Side-chain substitutions in a nanobody designed against MiaA

The target is bacterial MiaA, the tRNA (adenosine(37)-N6)-dimethylallyltransferase, and the chain used may be just one domain of it. The site is largely helical, with aromatic and aliphatic side chains lying among charged ones. The structures and binding effects described here are all computed rather than measured, so they may be mistaken.

Target sequence: MNALVFGIKWERPVLRERITLRLKQRLDQGLIEEVERLHQEGVSWASLHFYGLEYRFIAAHLQGELNKNDMYQKLNSAIHTFAKQQEKWFRRMERKGVDIHWLDGEGDVLDQARSYL

Starting nanobody: DVQLVESGGGSVQAGGSLRLSCAASGRTFGINNVAWFRQAPGKEREFVVAINWFDGSTSYADSVKGRFTISVDNAKDTVYLQMNSLKPEDTAVYYCAAHQHHGDGLSGTTYWGLGTQVTVSS

Structure prediction before any mutation:
């Protein structure tokens, strides 16, 4: 199945702000308790590395390896690094011949996507 | 959706080796971590090993450290599990799993393969 591939582009300061805000929202919504519950239900500390960036550092905090502030700083840093890795995904797709249609993340993304259909 | 196809399973004698492959296809953009899990008859599925798709960082279950090695070939969209010094207790169906992050990096979807049988006889 072939489909149009769209990339959403954000200016870097805007992207960083969105990432940080989203992290704070997830923490306020009980993200630490979610990871704790997963472990209590049988998910090993080692496997939490697989499930996500947020789970890895939170697991380290729950095991007493990081205090809450260090957990937050490491998690925030890792998520910003992840944003750079998305660019690597797009470059890899382009090297494989995929044509990527870039959309302005600060504009109406759906409207921009429709112009290519 | 992501499709994961495992291969390389089979039967070996204790002390032997096998190499499993997991080929990813479909909407693979955003896959960040890939893992192998295994399930022996009558037991719950257990974590074996995970690798980050791009930086190669790994996490191994204690029961397999030193014997199993995970790697990724980004050009082929394929993850490998080299299993050495196999023991009868390694007998299980081995499942490949991929965690695909959404654009914010804080949420994602997990996809599973159908599994490949590994049998280690004493």
């Amino acid at each position: 199945m072939n489909a149009l591939v769209f990339g959403i582009k954000w200016e870097r300061p805007v992207l960083r702000e969105r990432i940080t805000l989203r992290l704070k929202q997830r923490l306020d919504q009980g993200l630490i308790e979610e990871v704790e519950r997963l472990h209590q239900e049988g998910v090993s500390w080692a496997s939490l590395h697989f499930y996500g960036l947020e789970y890895r550092f939170i697991a380290a905090h729950l095991q007493g390896e990081l205090n809450k502030n260090d957990m937050y700083q490491k998690l925030n840093s890792a998520i910003h690094t992840f944003a750079k890795q998305q660019e690597k995904w797009f470059r890899r797709m382009e090297r494989k011949g995929v044509d990527i249609h870039w959309l302005d993340g600060e504009g109406d993304v759906l409207d921009q996507a429709r112009s290519y259909l | 959706d992501v499709q994961l196809v495992e291969s390389g399973g089979g039967s070996v004698q204790a002390g032997g080796s096998l190499r499993l492959s997991c080929a990813a296809s479909g909407r693979t953009f955003g896959i960040n971590n890939v893992a192998w899990f295994r399930q022996a008859p009558g037991k719950e599925r257990e974590f074996v090993v995970a690798i980050n798709w791009f930086d190669g960082s790994t996490s191994y279950a204690d029961s397999v450290k030193g014997r199993f090695t995970i790697s990724v070939d980004n050009a082929k969209d394929t993850v490998y599990l080299q299993m050495n010094s196999l023991k009868p207790e390694d007998t299980a169906v081995y499942y490949c799993a991929a965690h695909q992050h959404h654009g914010d990096g804080l949420s994602g979807t997990t996809y599973w393969g159908l599994g490949t049988q590994v049998t280690v006889s004493s």

Numbering is sequential along each chain, with no antibody scheme. Target residues are identified as MiaA's, and all others belong to the nanobody. Each design is built on and compared with the best so far, the incumbent.

At the start, MiaA Phe50 is surrounded by Asn33, Ala35, Phe37, Ala50, Ala97, His99 and Thr110. CDR1 and CDR2 reach MiaA Trp89, while CDR3 extends to MiaA Arg22 and Arg26.

1. p.Phe29Asp/p.Ile31Leu changes CDR1, where Phe29 lies against MiaA Trp89, Phe90 and Met93, and Ile31 makes a backbone hydrogen bond to that tryptophan. Predicted binding is essentially unchanged, and the starting design stays. Asp29 keeps only MiaA Trp89, and Leu31 has no lasting contact, suggesting that this aromatic patch contributes little in the starting pose.

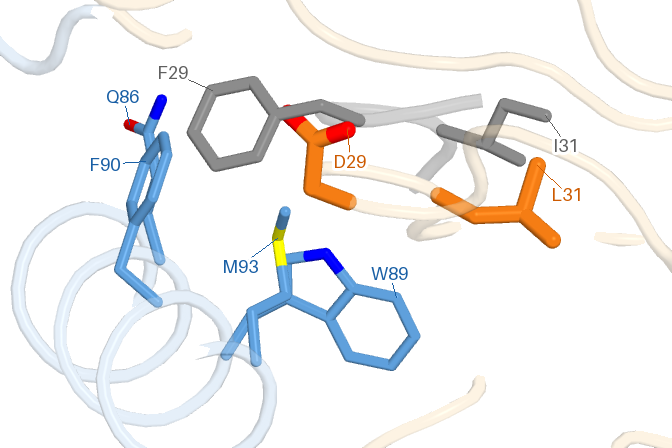
p.Phe29Asp/p.Ile31Leu near MiaA Trp89, Phe90 and Met93, with old side chains in gray, new ones in orange and target residues in blue. Here and below, any dashes link polar atoms that lie close in one sampled model; the discussion ignores those that don't recur across predictions.

2. p.Asn52Ser/p.Gly103Arg replaces a CDR2 asparagine with no stable partner and a CDR3 glycine that brushes MiaA Phe82 and Gln86. The design ranks higher and becomes the incumbent. Arg103 packs against MiaA Ile8 and hydrogen-bonds to its backbone, while Ser52 grazes MiaA His49 and Arg56. Nearby, Ser57 gains a hydrogen bond to MiaA His49 and Phe54 reaches MiaA Thr81, although Trp53 leaves MiaA Trp89. Either the longer reach of CDR3 or the reseating of CDR2 could account for the gain.

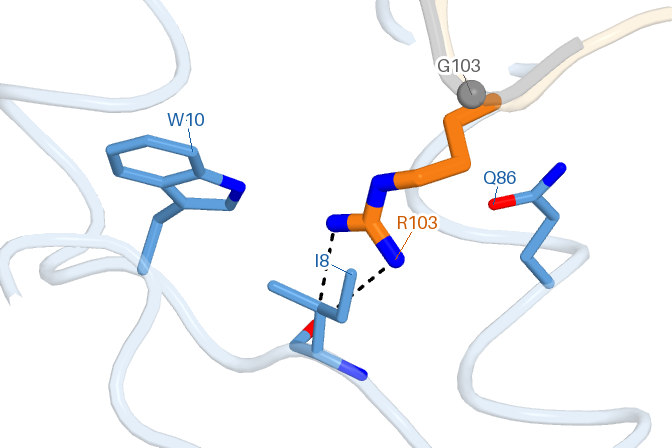
p.Gly103Arg with MiaA Ile8, Trp10 and Gln86.

3. In p.Ser59Thr/p.Ala97Gly/p.Leu106Phe/p.Ser107Leu, the original Ser59 hydrogen-bonds to the backbone of MiaA Ala46, and Ala97 touches MiaA Phe50. Leu106 sits among MiaA Arg22, Leu23, Glu54 and Ile79, with a backbone hydrogen bond to MiaA Arg26, and Ser107 skims MiaA Glu54. The result is a predicted loss, with no reliable model of the complex. Crowding in CDR3 or looser packing around MiaA Phe50 is plausible.

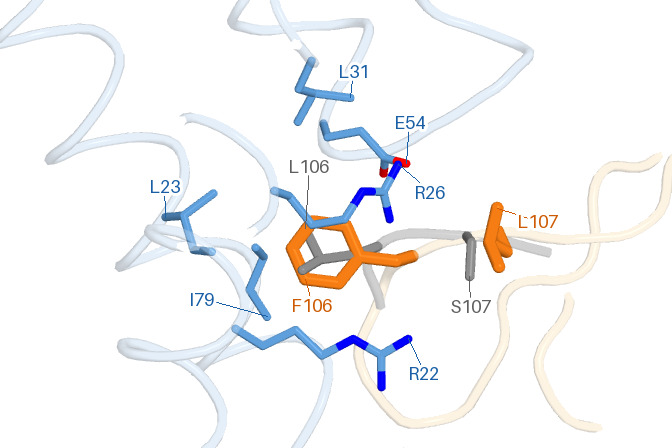
p.Leu106Phe/p.Ser107Leu with MiaA Arg22, Leu23, Arg26, Glu54 and Ile79.

4. p.Phe54Val/p.Asp55Ile alters CDR2, where Phe54 rests on MiaA Ala78 and Thr81, and Asp55 forms a salt bridge with MiaA Arg56. This design ranks lower, and its placement is uncertain. Isoleucine cannot pair with an arginine's charge, and valine may be too short to reach the helix.

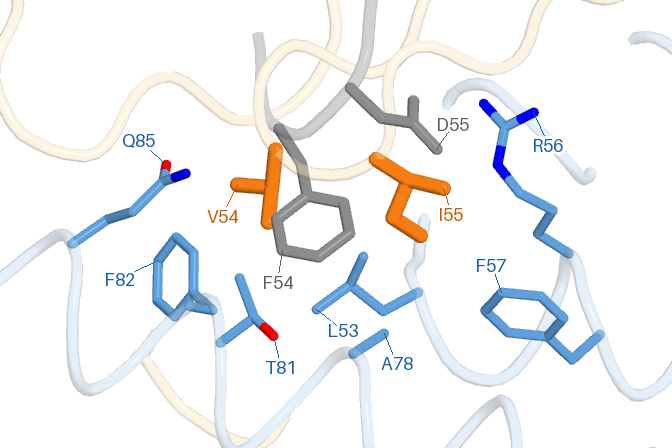
p.Phe54Val/p.Asp55Ile with MiaA Arg56, Ala78, Thr81 and Phe82.

5. p.Asn32Ser/p.Asn33Tyr/p.His101Asp/p.Leu106Tyr spans CDR1 and CDR3. Asn32 and His101 touch MiaA Phe82, Asn33 packs on MiaA Phe50 and bonds to its backbone, and Leu106 lies between MiaA Arg22 and Ile79. Predicted binding is sharply reduced. No dependable pose emerges, but tyrosines may overfill spaces that held smaller residues, and aspartate is a poor partner for an aromatic face.

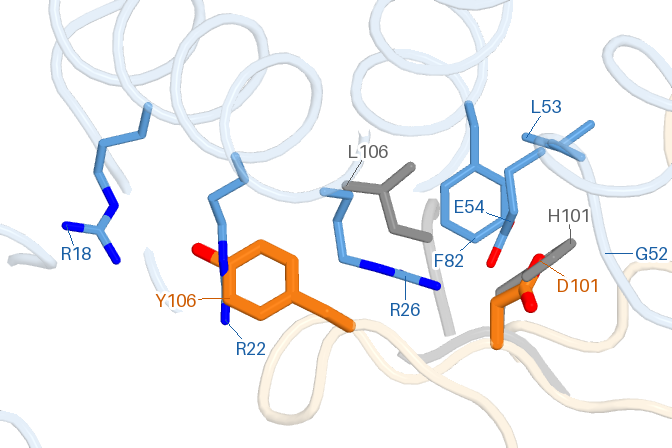
p.Leu106Tyr/p.His101Asp, overlaid on the earlier design's pose, with MiaA Arg22, Arg26, Glu54 and Phe82.

6. p.His99Leu/p.His102Tyr/p.Arg103Asp/p.Thr110Ile lies wholly in CDR3. His99 packs against MiaA Phe50 and Tyr51, bonding to the latter's backbone. His102 brushes MiaA Phe82 and Gln86, Arg103 holds MiaA Ile8, and Thr110 touches MiaA Phe50. The design ranks about level, so the incumbent stays. Leu99 and Ile110 each cover both MiaA Phe50 and Tyr51, while Tyr102 and Asp103 make only glancing contact. The lost hydrogen bonds may be dispensable, or offset by the added packing.

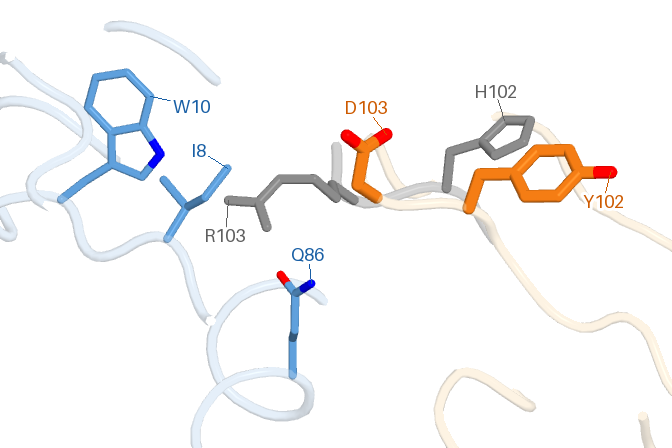
p.Arg103Asp/p.His102Tyr with MiaA Ile8, Trp10 and Gln86.

7. p.Phe29Lys/p.Ser59Ile/p.Asp104Lys/p.Ser107Tyr touches all three loops. Phe29 meets MiaA Trp89 and Phe90, Ser59 bonds to MiaA Ala46, Asp104 pairs with MiaA Arg22, and Ser107 lightly contacts MiaA Glu54. A large predicted loss follows, without a convincing pose. Turning a salt bridge into a meeting of positive charges is a likely contributor, though the serine's lost hydroxyl could matter too.

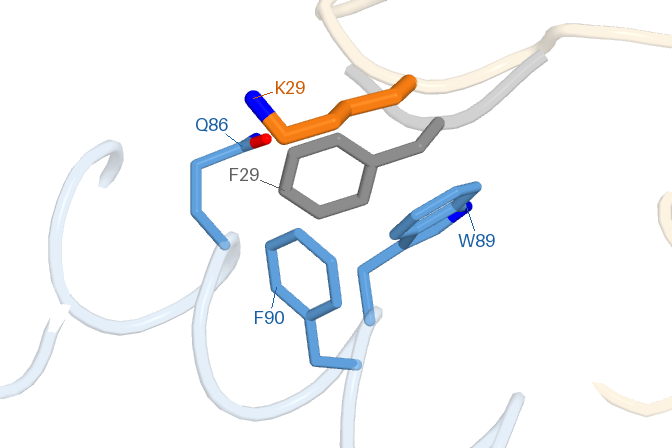
p.Phe29Lys with MiaA Gln86, Trp89 and Phe90.

8. p.Phe29Trp/p.Asn33Arg/p.Val34Pro/p.His99Asp replaces the ring on MiaA Trp89 and Phe90, along with Asn33 and His99, which pack on MiaA Phe50, and Val34, which grazes it. The design ranks far lower and cannot be placed with confidence. Proline may distort the end of CDR1, and the new charges may disturb the enclosure around MiaA Phe50.

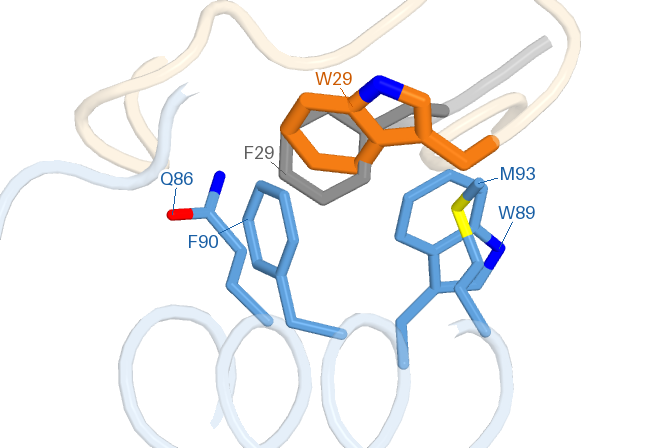
p.Phe29Trp, overlaid on the earlier design's pose, with MiaA Trp89, Phe90 and Met93.

9. p.Ala50Pro/p.Leu106Ile changes an alanine against MiaA Phe50 and the leucine among MiaA Arg22, Leu23, Glu54 and Ile79. Predicted binding is reduced, and the pose is unresolved. Both substitutions keep hydrophobic character, so shape is the likelier problem: proline constrains the backbone, and isoleucine branches closer to it than leucine does.

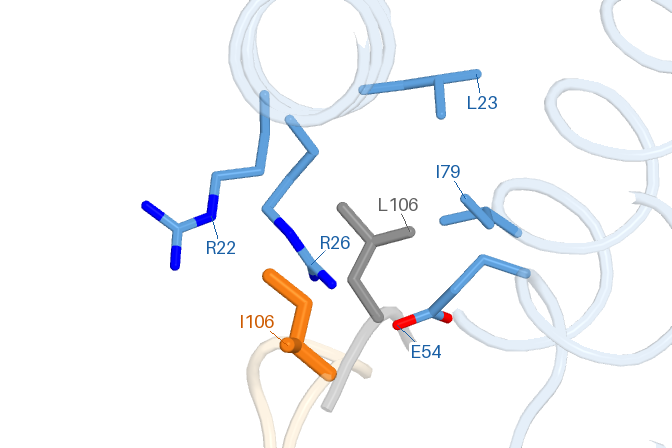
p.Leu106Ile with MiaA Arg22, Leu23, Arg26, Glu54 and Ile79.

10. p.Asp55Phe/p.Asp104Ala replaces the aspartates paired with MiaA Arg56 and Arg22, respectively. The outcome is a predicted loss. There is no trustworthy pose to inspect, but neither replacement can form a salt bridge, which suggests that at least one of these pairs helps hold the nanobody in place.

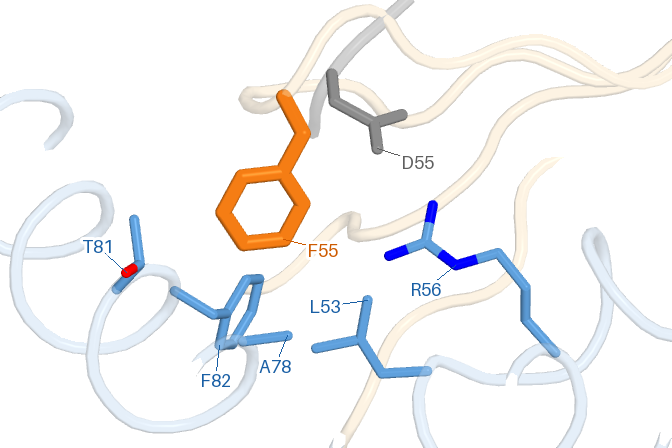
p.Asp55Phe with MiaA Leu53, Arg56 and Ala78.

11. p.His99Lys/p.His102Glu exchanges the histidine on MiaA Phe50 and Tyr51, and the one skirting MiaA Phe82 and Gln86. Predicted binding is improved, and this becomes the incumbent. Lys99 still packs on both rings, though without the backbone hydrogen bond, and Glu102 merely brushes MiaA Phe82. Lysine's long aliphatic stem suits aromatic neighbors, and glutamate may suit the nearby arginines, but the contacts do not really explain the gain.

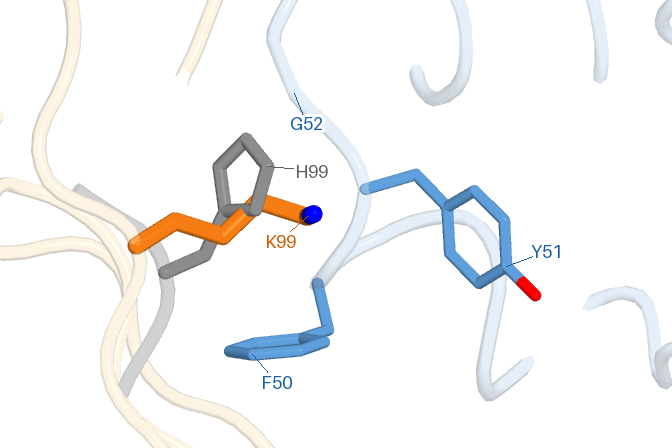
p.His99Lys with MiaA Phe50, Tyr51 and Gly52.

12. p.Asn33Arg/p.Lys99Arg/p.Glu102Tyr/p.Arg103Leu replaces two neighbors of MiaA Phe50, the glutamate near MiaA Phe82, and Arg103, which now engages MiaA Ile8, Leu15 and Glu87. Predicted binding is greatly reduced. Both new arginines touch MiaA Phe50, Arg99 bonds to the backbone of MiaA Tyr51, and Tyr102 makes a backbone hydrogen bond to MiaA Gln86. Leu103, however, loses the arginine's partners. CDR2 also gives up its salt bridge to MiaA Arg56 and its hydrogen bond to MiaA His49 while regaining MiaA Trp89, so an unfavorable shift of the whole nanobody may be responsible.

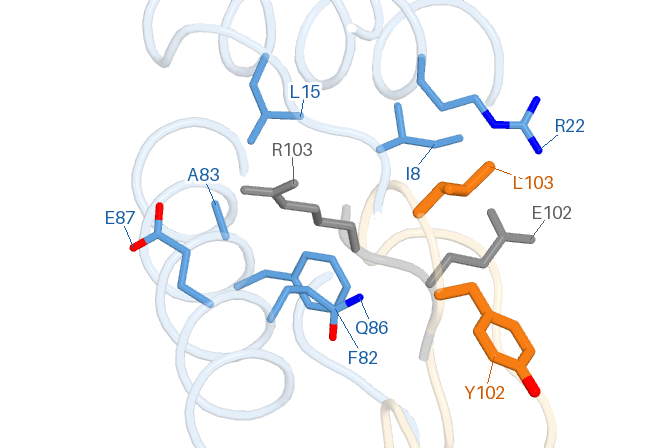
p.Arg103Leu/p.Glu102Tyr with MiaA Ile8, Leu15, Phe82, Gln86 and Glu87.

13. p.Gly105Leu/p.Ser107Thr flanks Leu106. Gly105 passes close to MiaA Leu53, Glu54 and Phe82, and Ser107 now hydrogen-bonds to MiaA Arg22. The design ranks lower. Leu105 reaches MiaA Ile79 and Phe82, but Thr107 has no persistent partner, and Leu106 loses MiaA Arg26, Glu54 and Ile79. The added side chain seems to compete with its neighbor for the same surface.

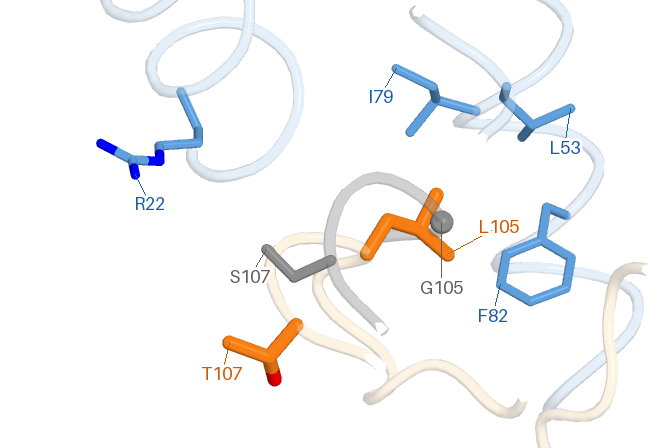
p.Gly105Leu/p.Ser107Thr with MiaA Arg22, Leu53, Ile79 and Phe82.

14. p.Phe29Val/p.Phe54Lys replaces the ring on MiaA Trp89 and Phe90, and the one now spanning MiaA Leu53, Ala78, Thr81, Phe82 and Gln85. This gives a predicted loss. Val29 keeps both partners, whereas Lys54 retains only MiaA Gln85, and Leu106 loses its bond to MiaA Arg26. Position 54 is the likelier cause, since a charged tip suits that mostly nonpolar patch poorly.

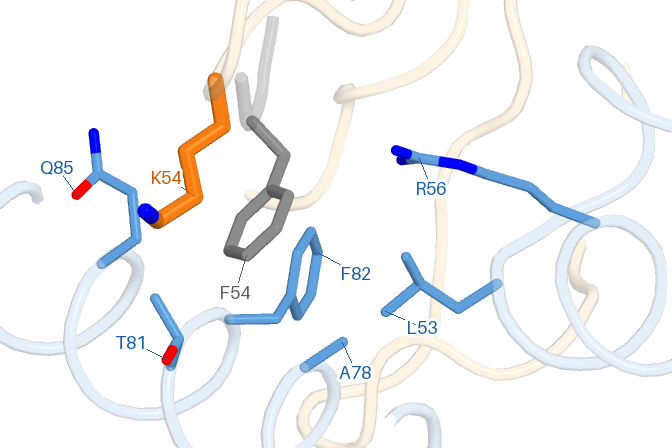
p.Phe54Lys with MiaA Leu53, Ala78, Thr81, Phe82 and Gln85.

15. p.Phe29Tyr/p.Ala35Lys adds a hydroxyl to the ring beside MiaA Trp89 and Phe90, and lengthens an alanine that abuts MiaA Phe50. The design ranks far lower, with no credible pose. Position 29 has tolerated a more drastic change, so suspicion falls on a long, charged side chain in the confined space at 35.

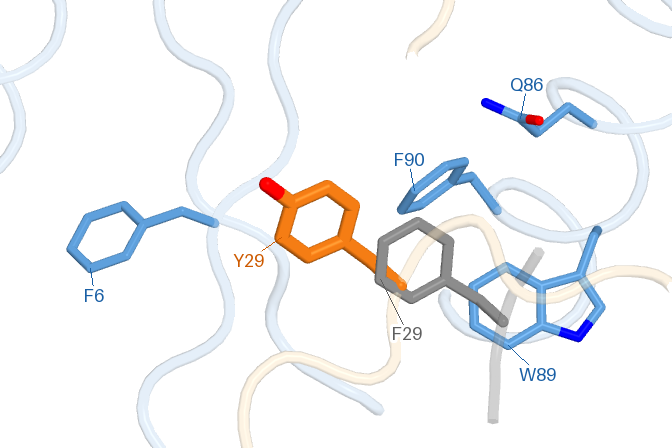
p.Phe29Tyr with MiaA Gln86, Trp89 and Phe90.

16. p.Arg103Gly/p.Thr110Ile removes the arginine that engages MiaA Ile8, Leu15 and Glu87, and changes the threonine on MiaA Phe50. Predicted binding is reduced. Ile110 adds MiaA Tyr51, but Gly103 only skims MiaA Phe82, and Leu106 loses MiaA Arg22, Ile79 and its backbone bond to MiaA Arg26. Ile110 also appears in the neutral design 6, so a looser CDR3 with glycine is a reasonable, though unproven, explanation.

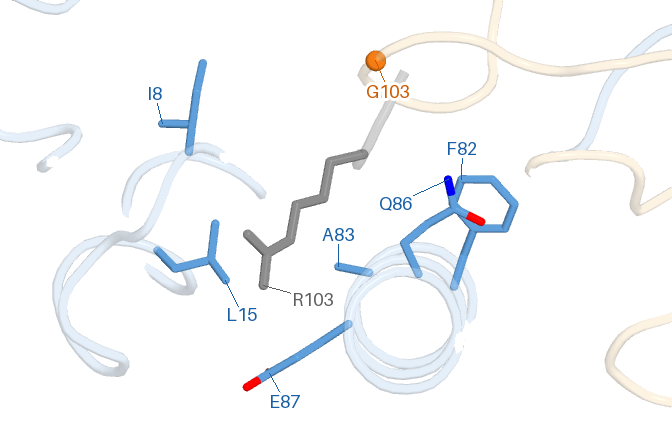
p.Arg103Gly with MiaA Ile8, Leu15, Phe82 and Glu87.

17. p.Ser52Gln/p.Phe54Ile/p.Arg103Met/p.Leu106Met alters CDR2 and CDR3. Ser52 grazes MiaA His49 and Arg56, and Phe54 covers the patch around MiaA Ala78. Arg103 reaches MiaA Ile8 and Glu87, and Leu106 packs on MiaA Arg22, Glu54 and Ile79. A predicted gain makes this the incumbent. Gln52 hydrogen-bonds to MiaA Arg56 and to the backbone of MiaA His49 and Gly52. Ile54 keeps most of the old packing, Met103 settles on MiaA Gln86, and Met106 adds packing on MiaA Leu23 and Arg26. Glutamine's reach and methionine's flexibility plausibly improve the fit, but their shares cannot be separated.

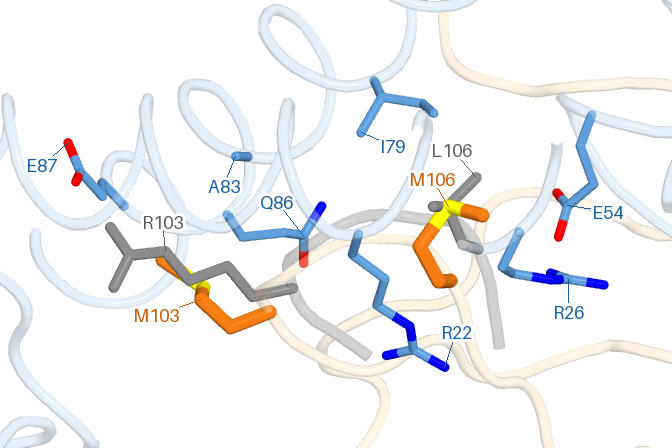
p.Leu106Met/p.Arg103Met with MiaA Arg22, Arg26, Glu54, Ile79 and Gln86.

18. p.Gly30Ser/p.Ile54Tyr changes a CDR1 glycine whose backbone bonds to MiaA Gln86, and the isoleucine on MiaA Leu53, Ala78, Thr81 and Phe82. The design ranks lower. Tyr54 has the same partners, while Ser30 trades the hydrogen bond for packing on MiaA Trp89. The lost bond or the tyrosine's hydroxyl may be costly, but the contacts leave this open.

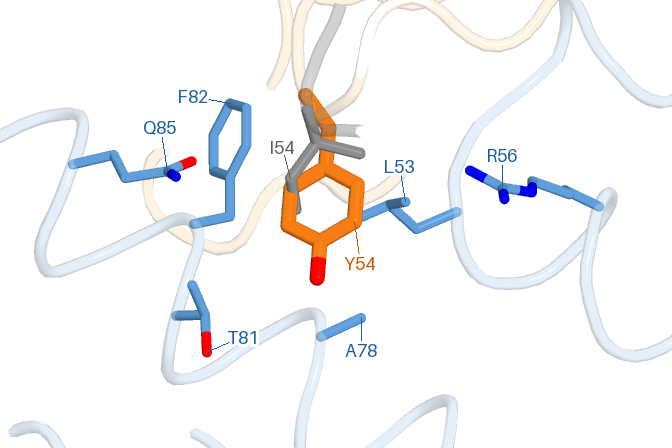
p.Ile54Tyr with MiaA Leu53, Ala78, Thr81 and Phe82.

19. p.Ile51Thr/p.Met106Asp replaces a CDR2 residue that just reaches MiaA His49, and the methionine among MiaA Arg22, Leu23, Arg26, Glu54 and Ile79. Predicted binding is reduced. Thr51 remains marginal. Asp106 forms salt bridges with both arginines but abandons the other partners, and Glu102 loses the salt bridge to MiaA Arg22 that it makes in the incumbent. The new ion pairs apparently fail to repay the lost nonpolar packing.

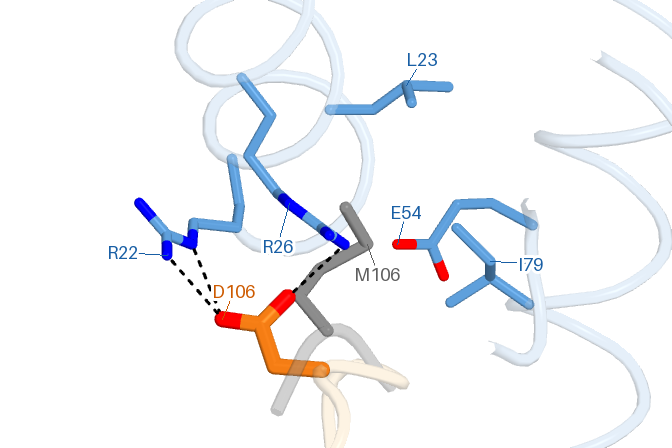
p.Met106Asp with MiaA Arg22, Leu23, Arg26, Glu54 and Ile79.

The best overall is design 17, which carries p.Asn52Gln/p.Phe54Ile/p.His99Lys/p.His102Glu/p.Gly103Met/p.Leu106Met relative to the start. It ranks far higher than the starting nanobody, and its interface is predicted with moderate confidence.

Final nanobody: DVQLVESGGGSVQAGGSLRLSCAASGRTFGINNVAWFRQAPGKEREFVVAIQWIDGSTSYADSVKGRFTISVDNAKDTVYLQMNSLKPEDTAVYYCAAKQHEMDGMSGTTYWGLGTQVTVSS

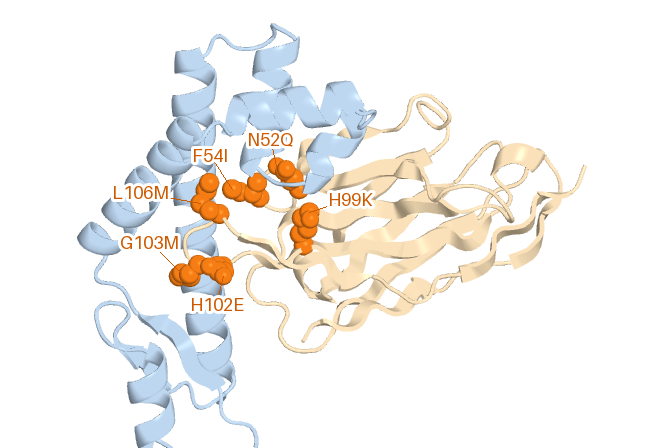
The whole final complex, with MiaA in pale blue, the nanobody in pale orange and side chains that differ from the start as orange spheres.

The predictions favor a close enclosure around MiaA Phe50, formed by Asn33, Phe37, Lys99, Thr110 and small alanines at 35, 50 and 97. In CDR2 they favor a polar side chain long enough to reach the target's backbone at 52, such as glutamine, and isoleucine or phenylalanine at 54. Ser57 and Ser59 supply hydrogen bonds to MiaA His49 and Ala46. Acidic residues suit the target's arginines, with Asp55 facing MiaA Arg56, and Glu102 and Asp104 facing MiaA Arg22. Position 106 calls for methionine or leucine to reach the nonpolar surface beside those charges, while 29 and 103 appear more permissive.

Because the substitutions come in groups, these preferences are inferences. The predictions argue against prolines or added bulk around MiaA Phe50, removal of the paired aspartates, lysine at 54, a large residue at 105, and aromatic or acidic residues at 106. A new contact is expected to help only if it does not displace better ones.